Biochemist: The target is a DUF695 domain-containing protein, with this sequence: MSWLNVKHAMDLSAWIRIPLMWPEPGLEDVEEAQTPETWARYFAEGLWEDLASEKPEPGEVELLTNILLMYAIRAPAAYPDFEVFLHLPHPREIPLPVYVDLVEIEEGEGRTTALRELTHADASYTVEPPIVEDFDSPHLGTGLRVLRYYQDEDSNEVHVGLRYAWRYEKGTEAADVLIILADPDAGRILRALDDIDEFARTVRISPDEEADAWNNGRT

The starting minibinder is: LTVEENFEELFDATDDLYDEGLATADDRKLFRDLLQKYRDAAPGLNSSVLDTFFTYVRHFLYQPKGNF

The predicted pose of the binder on its target:
Amino acid sequence: MSWLNVKHAMDLSAWIRIPLMWPEPGLEDVEEAQTPETWARYFAEGLWEDLASEKPEPGEVELLTNILLMYAIRAPAAYPDFEVFLHLPHPREIPLPVYVDLVEIEEGEGRTTALRELTHADASYTVEPPIVEDFDSPHLGTGLRVLRYYQDEDSNEVHVGLRYAWRYEKGTEAADVLIILADPDAGRILRALDDIDEFARTVRISPDEEADAWNNGRT
Amino acid sequence: LTVEENFEELFDATDDLYDEGLATADDRKLFRDLLQKYRDAAPGLNSSVLDTFFTYVRHFLYQPKGNF
């Protein structure tokens, strides 16, 4: 069995993980892990308290609490197979969700084909072709990072998509690792790209299903 | 858009998520209760806080759906 393990580094203070359940196993006596409501309040207050030179205006802590609550309820229900992380470098920024998944390797599917398919590297385009680059991870080896513009089917507006994929093979354990995100505002992804790259480098597979493979949000 | 027009759009978007099977009945109730809370409070809120609320909820409700 493989588990995603995101290491916390000094530069990862901008990231909050959304718990998959309330509480998660091993967190039964952690107050902020009991309900989405307690979690959202704890992190909204913590994000504002961590700022040395800025203070919230009246209503801003409650506003962030309510927004984090919406993500905490929605993300586990909507994407039960994914780990979900929010990029939120400042309490006044809009949270940017990033999804991480382990993908089962299909028999006979080669690395190059699989990674190009997972990242949509060969997708058709109306603006410009996908920007495909090799992307190294200290934990997962060399993979692909693909940034592309696409027309969203619902809005008919151009969105930006960003995908990372690696093939991990160790002993009898094998999986493809996928990181995906998209946003209607290209500037949000592009301004955060260095942070997202750094986050991506921390992703690894851990065989220890009970160890500290989890980041519980206040990283 | 006017303040009322923003609320009407977001109420409709919430119902659309439910109708599309992308939100549960409990989710729909929670989101509509939140929208109603801010609608009731709107005359007394700082306009910048209210504008930020609309921006956050719009980005949340219009996030790319499914396998993108």

Structural biologist: All structures and binding effects here are computed predictions, not measurements.

Biochemist: What does Y62W+N67Y do to the binder?

Structural biologist: The predicted effect is positive, and this variant becomes the reference. The binder's Tyr62 has no stable partner, whereas Trp62 lies against the target's His159, Ala182, Asp183 and Pro184. Binder Asn67 only grazes target Arg163, while Tyr67 settles among target residues including Tyr150, Arg163 and Ile180, and hydrogen-bonds to the Leu162 backbone. Both rings probably help by covering more surface, but their contributions can't be separated.

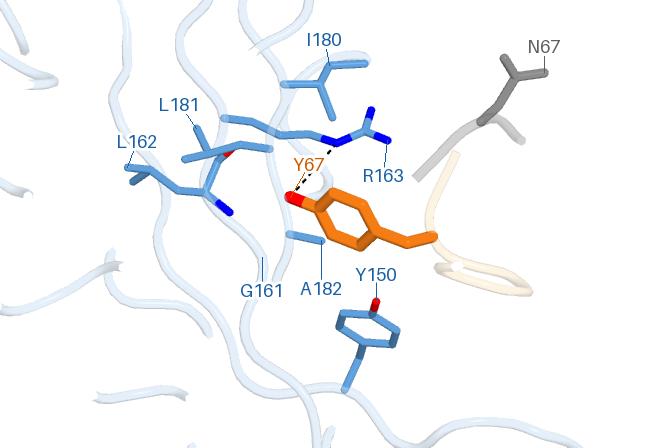
N67Y near target Tyr150, Arg163 and Ile180, with the old binder overlaid on the new pose, the old side chain gray, the new one orange and target residues blue. Dashes in these pictures mark polar contacts in a single prediction; the text follows the consensus of the predictions, so the two can differ.

Biochemist: How does T52S+W62V+Q63V compare?

Structural biologist: It is inferior by the score. Ser52 keeps little of threonine's contact with target Leu63, Val62 just reaches target Pro184, and Val63 cannot form glutamine's hydrogen bond to target Arg74. All three side chains shrink, and any of them could account for the loss.

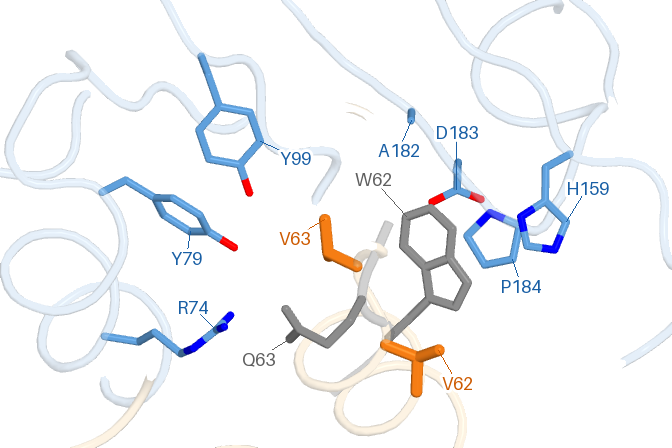
W62V+Q63V with target Arg74, Tyr79, His159 and Pro184.

Biochemist: And L34F+F60V+Y67F?

Structural biologist: Here the predicted effect is negative. Binder positions 34 and 60 keep their partners, though valine offers less surface than phenylalanine to the target's Met70, Tyr71 and Arg74. Binder Phe67 occupies tyrosine's site but lacks the hydroxyl that bonds to the backbone of target Leu162. Thinner packing and that missing bond are both plausible causes.

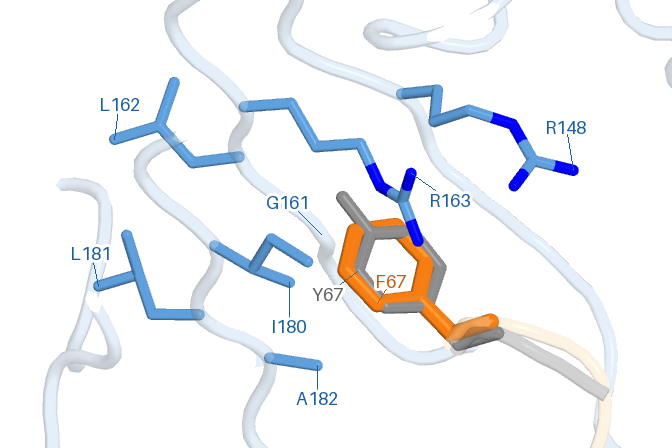
Y67F beside target Leu162, Arg163 and Ile180.

Biochemist: What happens with Q63G+Y67G+F68Y?

Structural biologist: That variant is far inferior by the score. Gly63 gives up the hydrogen bond to target Arg74, and Gly67 loses nearly everything the tyrosine touches. Tyr68 stays on the target's Tyr79 and Phe82 but leaves Tyr99 and Ile180. The binder's Trp62 also loses much of its packing, suggesting that the flexible glycines loosen this whole end of the chain.

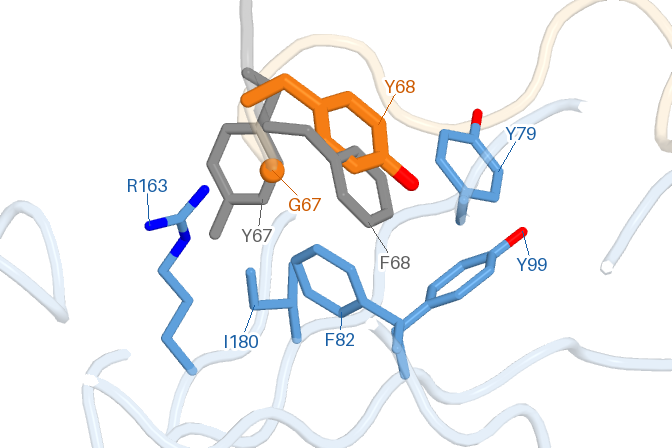
Y67G+F68Y near target Tyr79, Phe82 and Arg163, with the old binder overlaid on the new pose.

Biochemist: What about D27L+F53M+F60N?

Structural biologist: The predicted effect is strongly negative. Leu27 gains contact with target Arg74, and Met53 stays on target Leu63. However, the binder's Phe60 ring, which rests against target Met70, Tyr71 and Arg74, gives way to an asparagine that offers only a bond from its backbone to Arg74. I suspect a small polar residue suits this largely hydrophobic patch poorly, although the mutation isn't isolated.

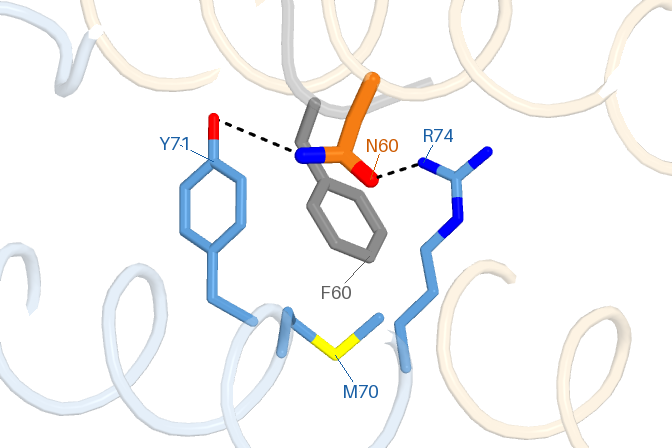
F60N with target Met70, Tyr71 and Arg74.

Biochemist: How does F53Y+W62V+Q63D fare?

Structural biologist: By the score, it is inferior to the reference. Tyr53 still meets target Leu63, and Asp63 forms a salt bridge with target Arg74 and a hydrogen bond to Tyr79. But Val62 again forfeits tryptophan's broad contact, and the binder's Lys37 and Tyr38 lose their polar links to target Glu62 and Asn66. Those losses seem to outweigh the new charge pair.

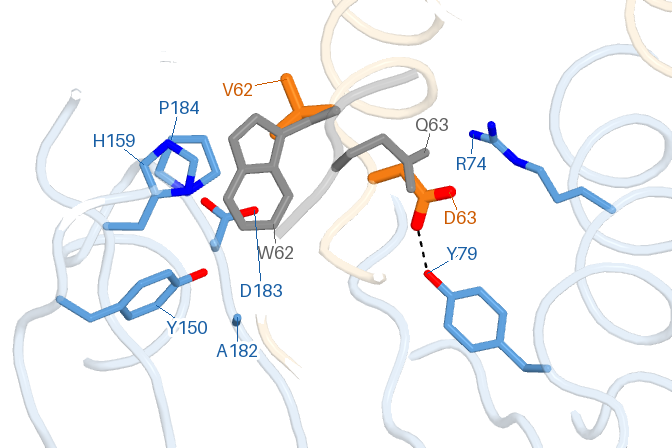
W62V+Q63D among target Arg74, Tyr79, His159 and Pro184.

Biochemist: And W62H+F68Y?

Structural biologist: Its predicted effect is negative. The smaller His62 finds no lasting contact, so an aromatic ring alone apparently doesn't replace tryptophan. Tyr68 holds on to the target's Tyr99 and Ile180 but leaves Tyr79 and Phe82. Either mutation could be responsible.

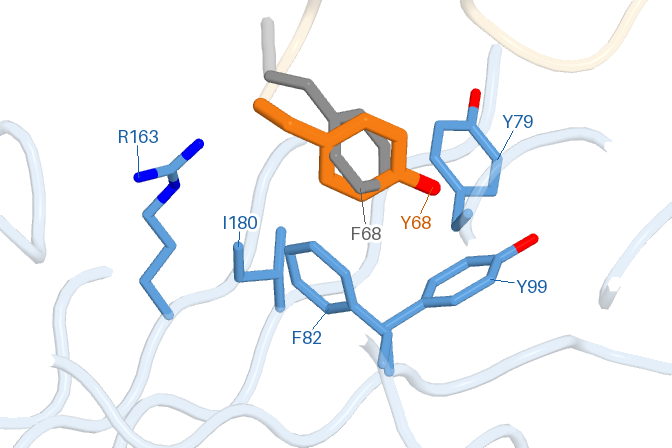
F68Y with target Tyr79, Phe82, Tyr99 and Ile180.

Biochemist: What does Y56F do?

Structural biologist: It is superior by the score and is carried into the reference. The binder's Tyr56 hydrogen-bonds to the target backbone at Pro91 and Glu93. Phe56 gives that up, keeps the target's Ile67 and Ile94, and trades Leu63 and Pro95 for Met70 and Tyr71. As a lone mutation, it earns the credit. Removing the hydroxyl probably lets the ring sit more comfortably against the hydrophobic face of the target helix.

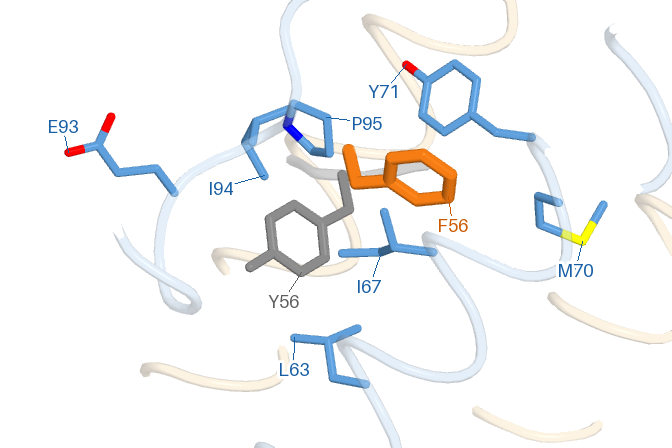
Y56F among target Ile67, Met70, Tyr71 and Ile94.

Biochemist: Where does F31V+N46S+P64M stand?

Structural biologist: The predicted effect is positive, so all three mutations join the reference. Binder Pro64 only skims target Tyr150 and Ala182, whereas Met64 leans on target Arg74. Val31 withdraws from that arginine and mostly from target Met70, both partners of Phe31, while Ser46, in a binder loop, brushes target Glu57. Replacing proline may also favor the binder's third helix, but the contacts don't clearly explain the gain.

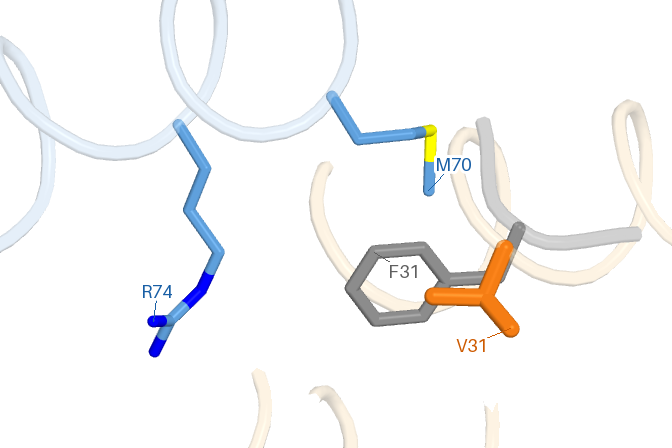
F31V beside target Met70 and Arg74.

Biochemist: What comes of H59R+F60I?

Structural biologist: The predicted effect is neutral, and the reference stays. Arg59 keeps histidine's contacts with target Ile94 and Pro184 and adds a salt bridge to Asp183. Ile60 holds target Met70 and Tyr71 but loses Arg74. A gain and a loss may cancel, or both may be minor.

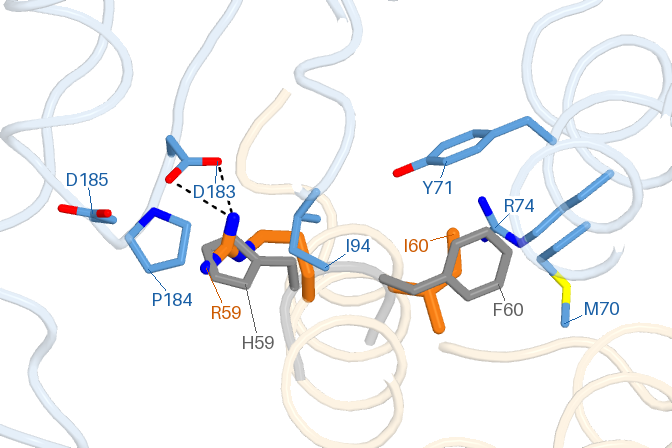
H59R+F60I with target Met70, Tyr71, Arg74 and Asp183.

Biochemist: And F53A?

Structural biologist: It is about level by the score. Alanine still touches target Leu63, as phenylalanine does, so the large ring appears dispensable at this position in the binder's third helix.

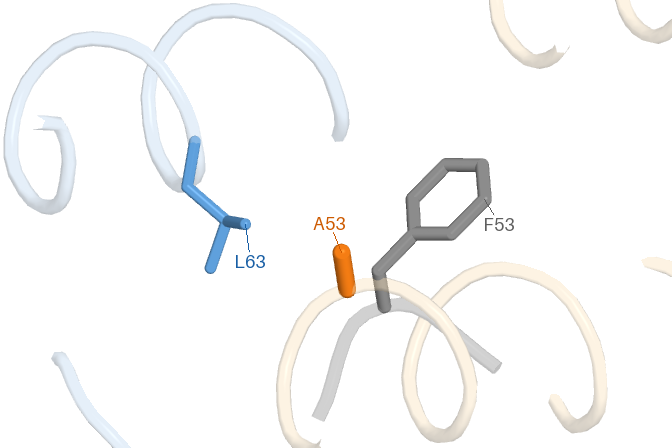
F53A next to target Leu63.

Biochemist: How about Q63E?

Structural biologist: There is essentially no predicted change. The binder's Gln63 rests on target Pro97 and hydrogen-bonds to the Ala182 backbone, while Glu63 bonds to target Tyr99 instead. It looks like an even exchange between polar side chains of similar size.

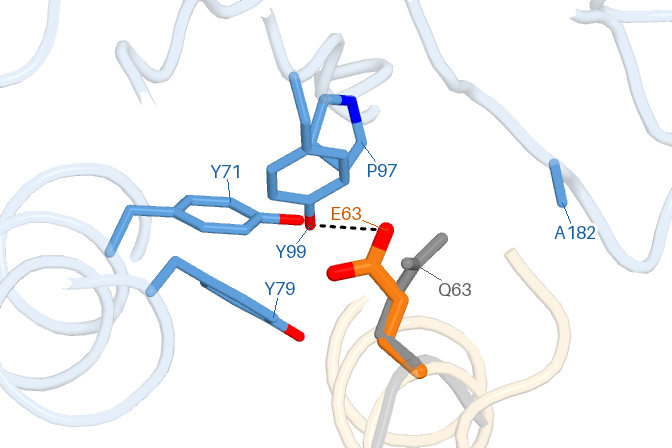
Q63E near target Pro97, Tyr99 and Ala182.

Biochemist: What is the outcome for Y38I+M64I?

Structural biologist: The variant roughly ties with the reference. Ile38, in the binder's second helix, loses tyrosine's packing against target Leu63 and its hydrogen bond to Asn66, while Ile64 takes methionine's place on target Arg74. New contacts elsewhere, such as binder Lys37 against target Asn66, may compensate.

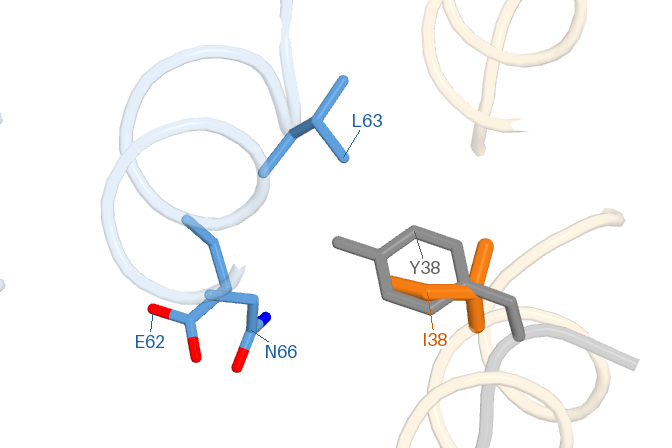
Y38I with target Glu62, Leu63 and Asn66.

Biochemist: And for L34V+T52L+W62K?

Structural biologist: Together they have a neutral predicted effect. Val34 keeps target Met70 but loses Asn66, and Leu52 extends to target Arg92. Lys62 sheds most of tryptophan's contacts, yet stays on target Pro184 and forms a salt bridge with Glu157. Unlike valine or histidine, lysine may have the reach and charge to offer an alternative there, though Leu52 could be masking a cost.

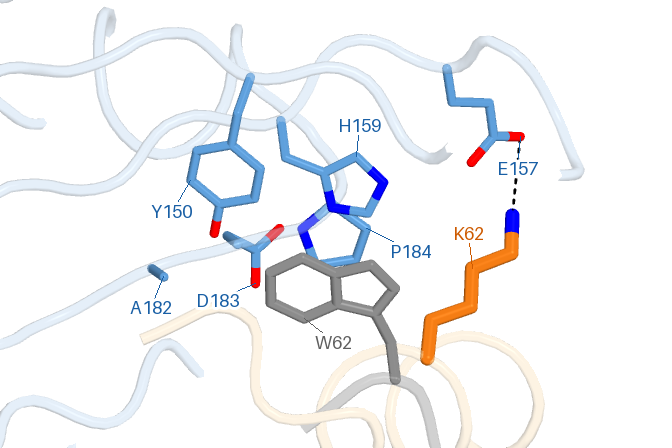
W62K among target Glu157, His159 and Pro184.

Biochemist: What does F68A do?

Structural biologist: By the score, it makes little difference. The binder's terminal Phe68 touches target Tyr79, Phe82, Tyr99 and Ile180, and alanine retains only Tyr99. The contacts don't explain this tolerance, though a mobile chain end may contribute less than its packing suggests.

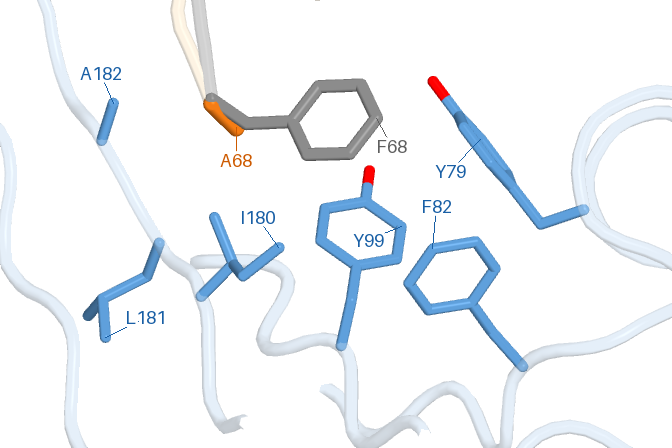
F68A beside target Tyr79, Phe82, Tyr99 and Ile180.

Biochemist: How does V49Q+T52Q+F53L compare?

Structural biologist: It is on a par with the reference. Both glutamines reach further than the residues they replace, with Gln49 hydrogen-bonding to the target backbone at Pro58 and Gln52 at Pro91. Leu53 stays on target Leu63. The new bonds may only repay the cost of taking those polar groups out of water.

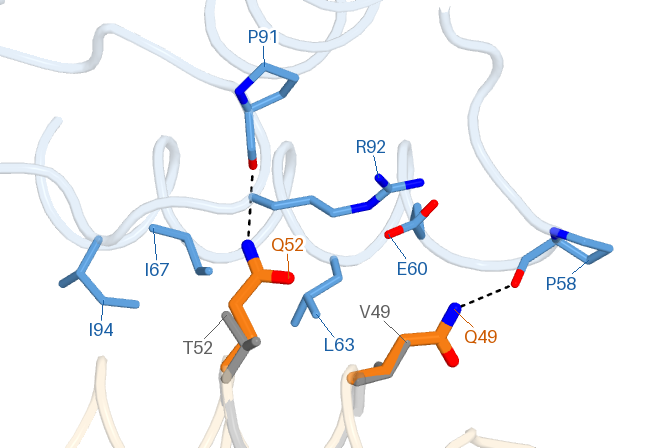
V49Q+T52Q with target Pro58, Glu60, Leu63 and Pro91.

Biochemist: And L34Q+H59R?

Structural biologist: The predicted effect is neutral. Gln34 lies against target Asn66 and Met70, as leucine does. Arg59 again pairs with target Asp183, but binder Trp62 loses target Tyr150, and binder Gln63 switches its hydrogen bond from target Ala182 to Tyr71. That rearrangement may offset the salt bridge, since neither Arg59 variant shows a net gain.

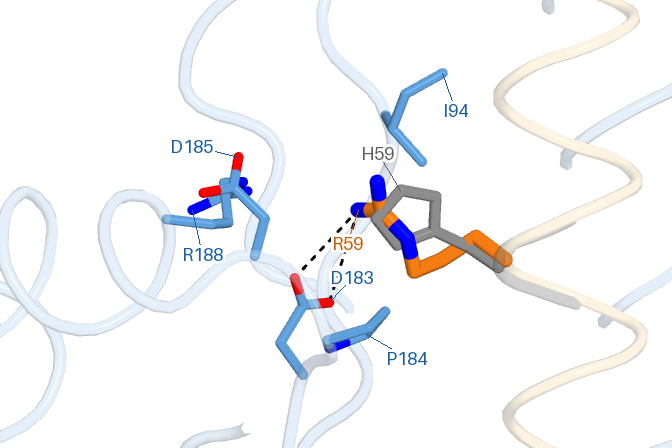
H59R near target Ile94, Asp183 and Pro184.

Biochemist: Which design ranks highest overall?

Structural biologist: The reference carrying F31V+N46S+Y56F+Y62W+P64M+N67Y. It is far superior to the start by the score, and its interface is predicted with confidence. Its sequence is: LTVEENFEELFDATDDLYDEGLATADDRKLVRDLLQKYRDAAPGLSSSVLDTFFTFVRHFLWQMKGYF

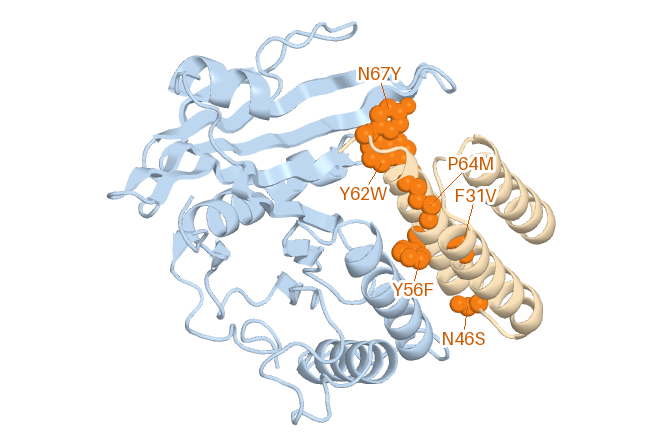
The whole final complex, with the target pale blue, the binder pale orange and side chains that differ from the start as orange spheres.

Biochemist: So what does this target want from a binder?

Structural biologist: The predictions favor a hydrophobic center, with binder Phe56 and Phe60 covering the target's Ile67, Met70, Tyr71 and Ile94. The clearest preference is for phenylalanine over tyrosine at position 56. Position 60 seems to need a sizeable nonpolar side chain, with isoleucine tolerated alongside Arg59. The predictions also favor binder Trp62 against target His159 and Pro184, together with binder Tyr67, which in the final model rests on target Tyr150 and hydrogen-bonds to Asp152. Methionine or isoleucine suits binder position 64, beside target Arg74, and glutamine or glutamate suits position 63.

The substitutions to avoid, all judged in combination with others, are valine or asparagine at binder position 60, valine or histidine at 62, and glycine at 63 and 67. Positions 53 and 68 each tolerate alanine, and variants that add salt bridges or hydrogen bonds around the center bring no further gain in predicted binding.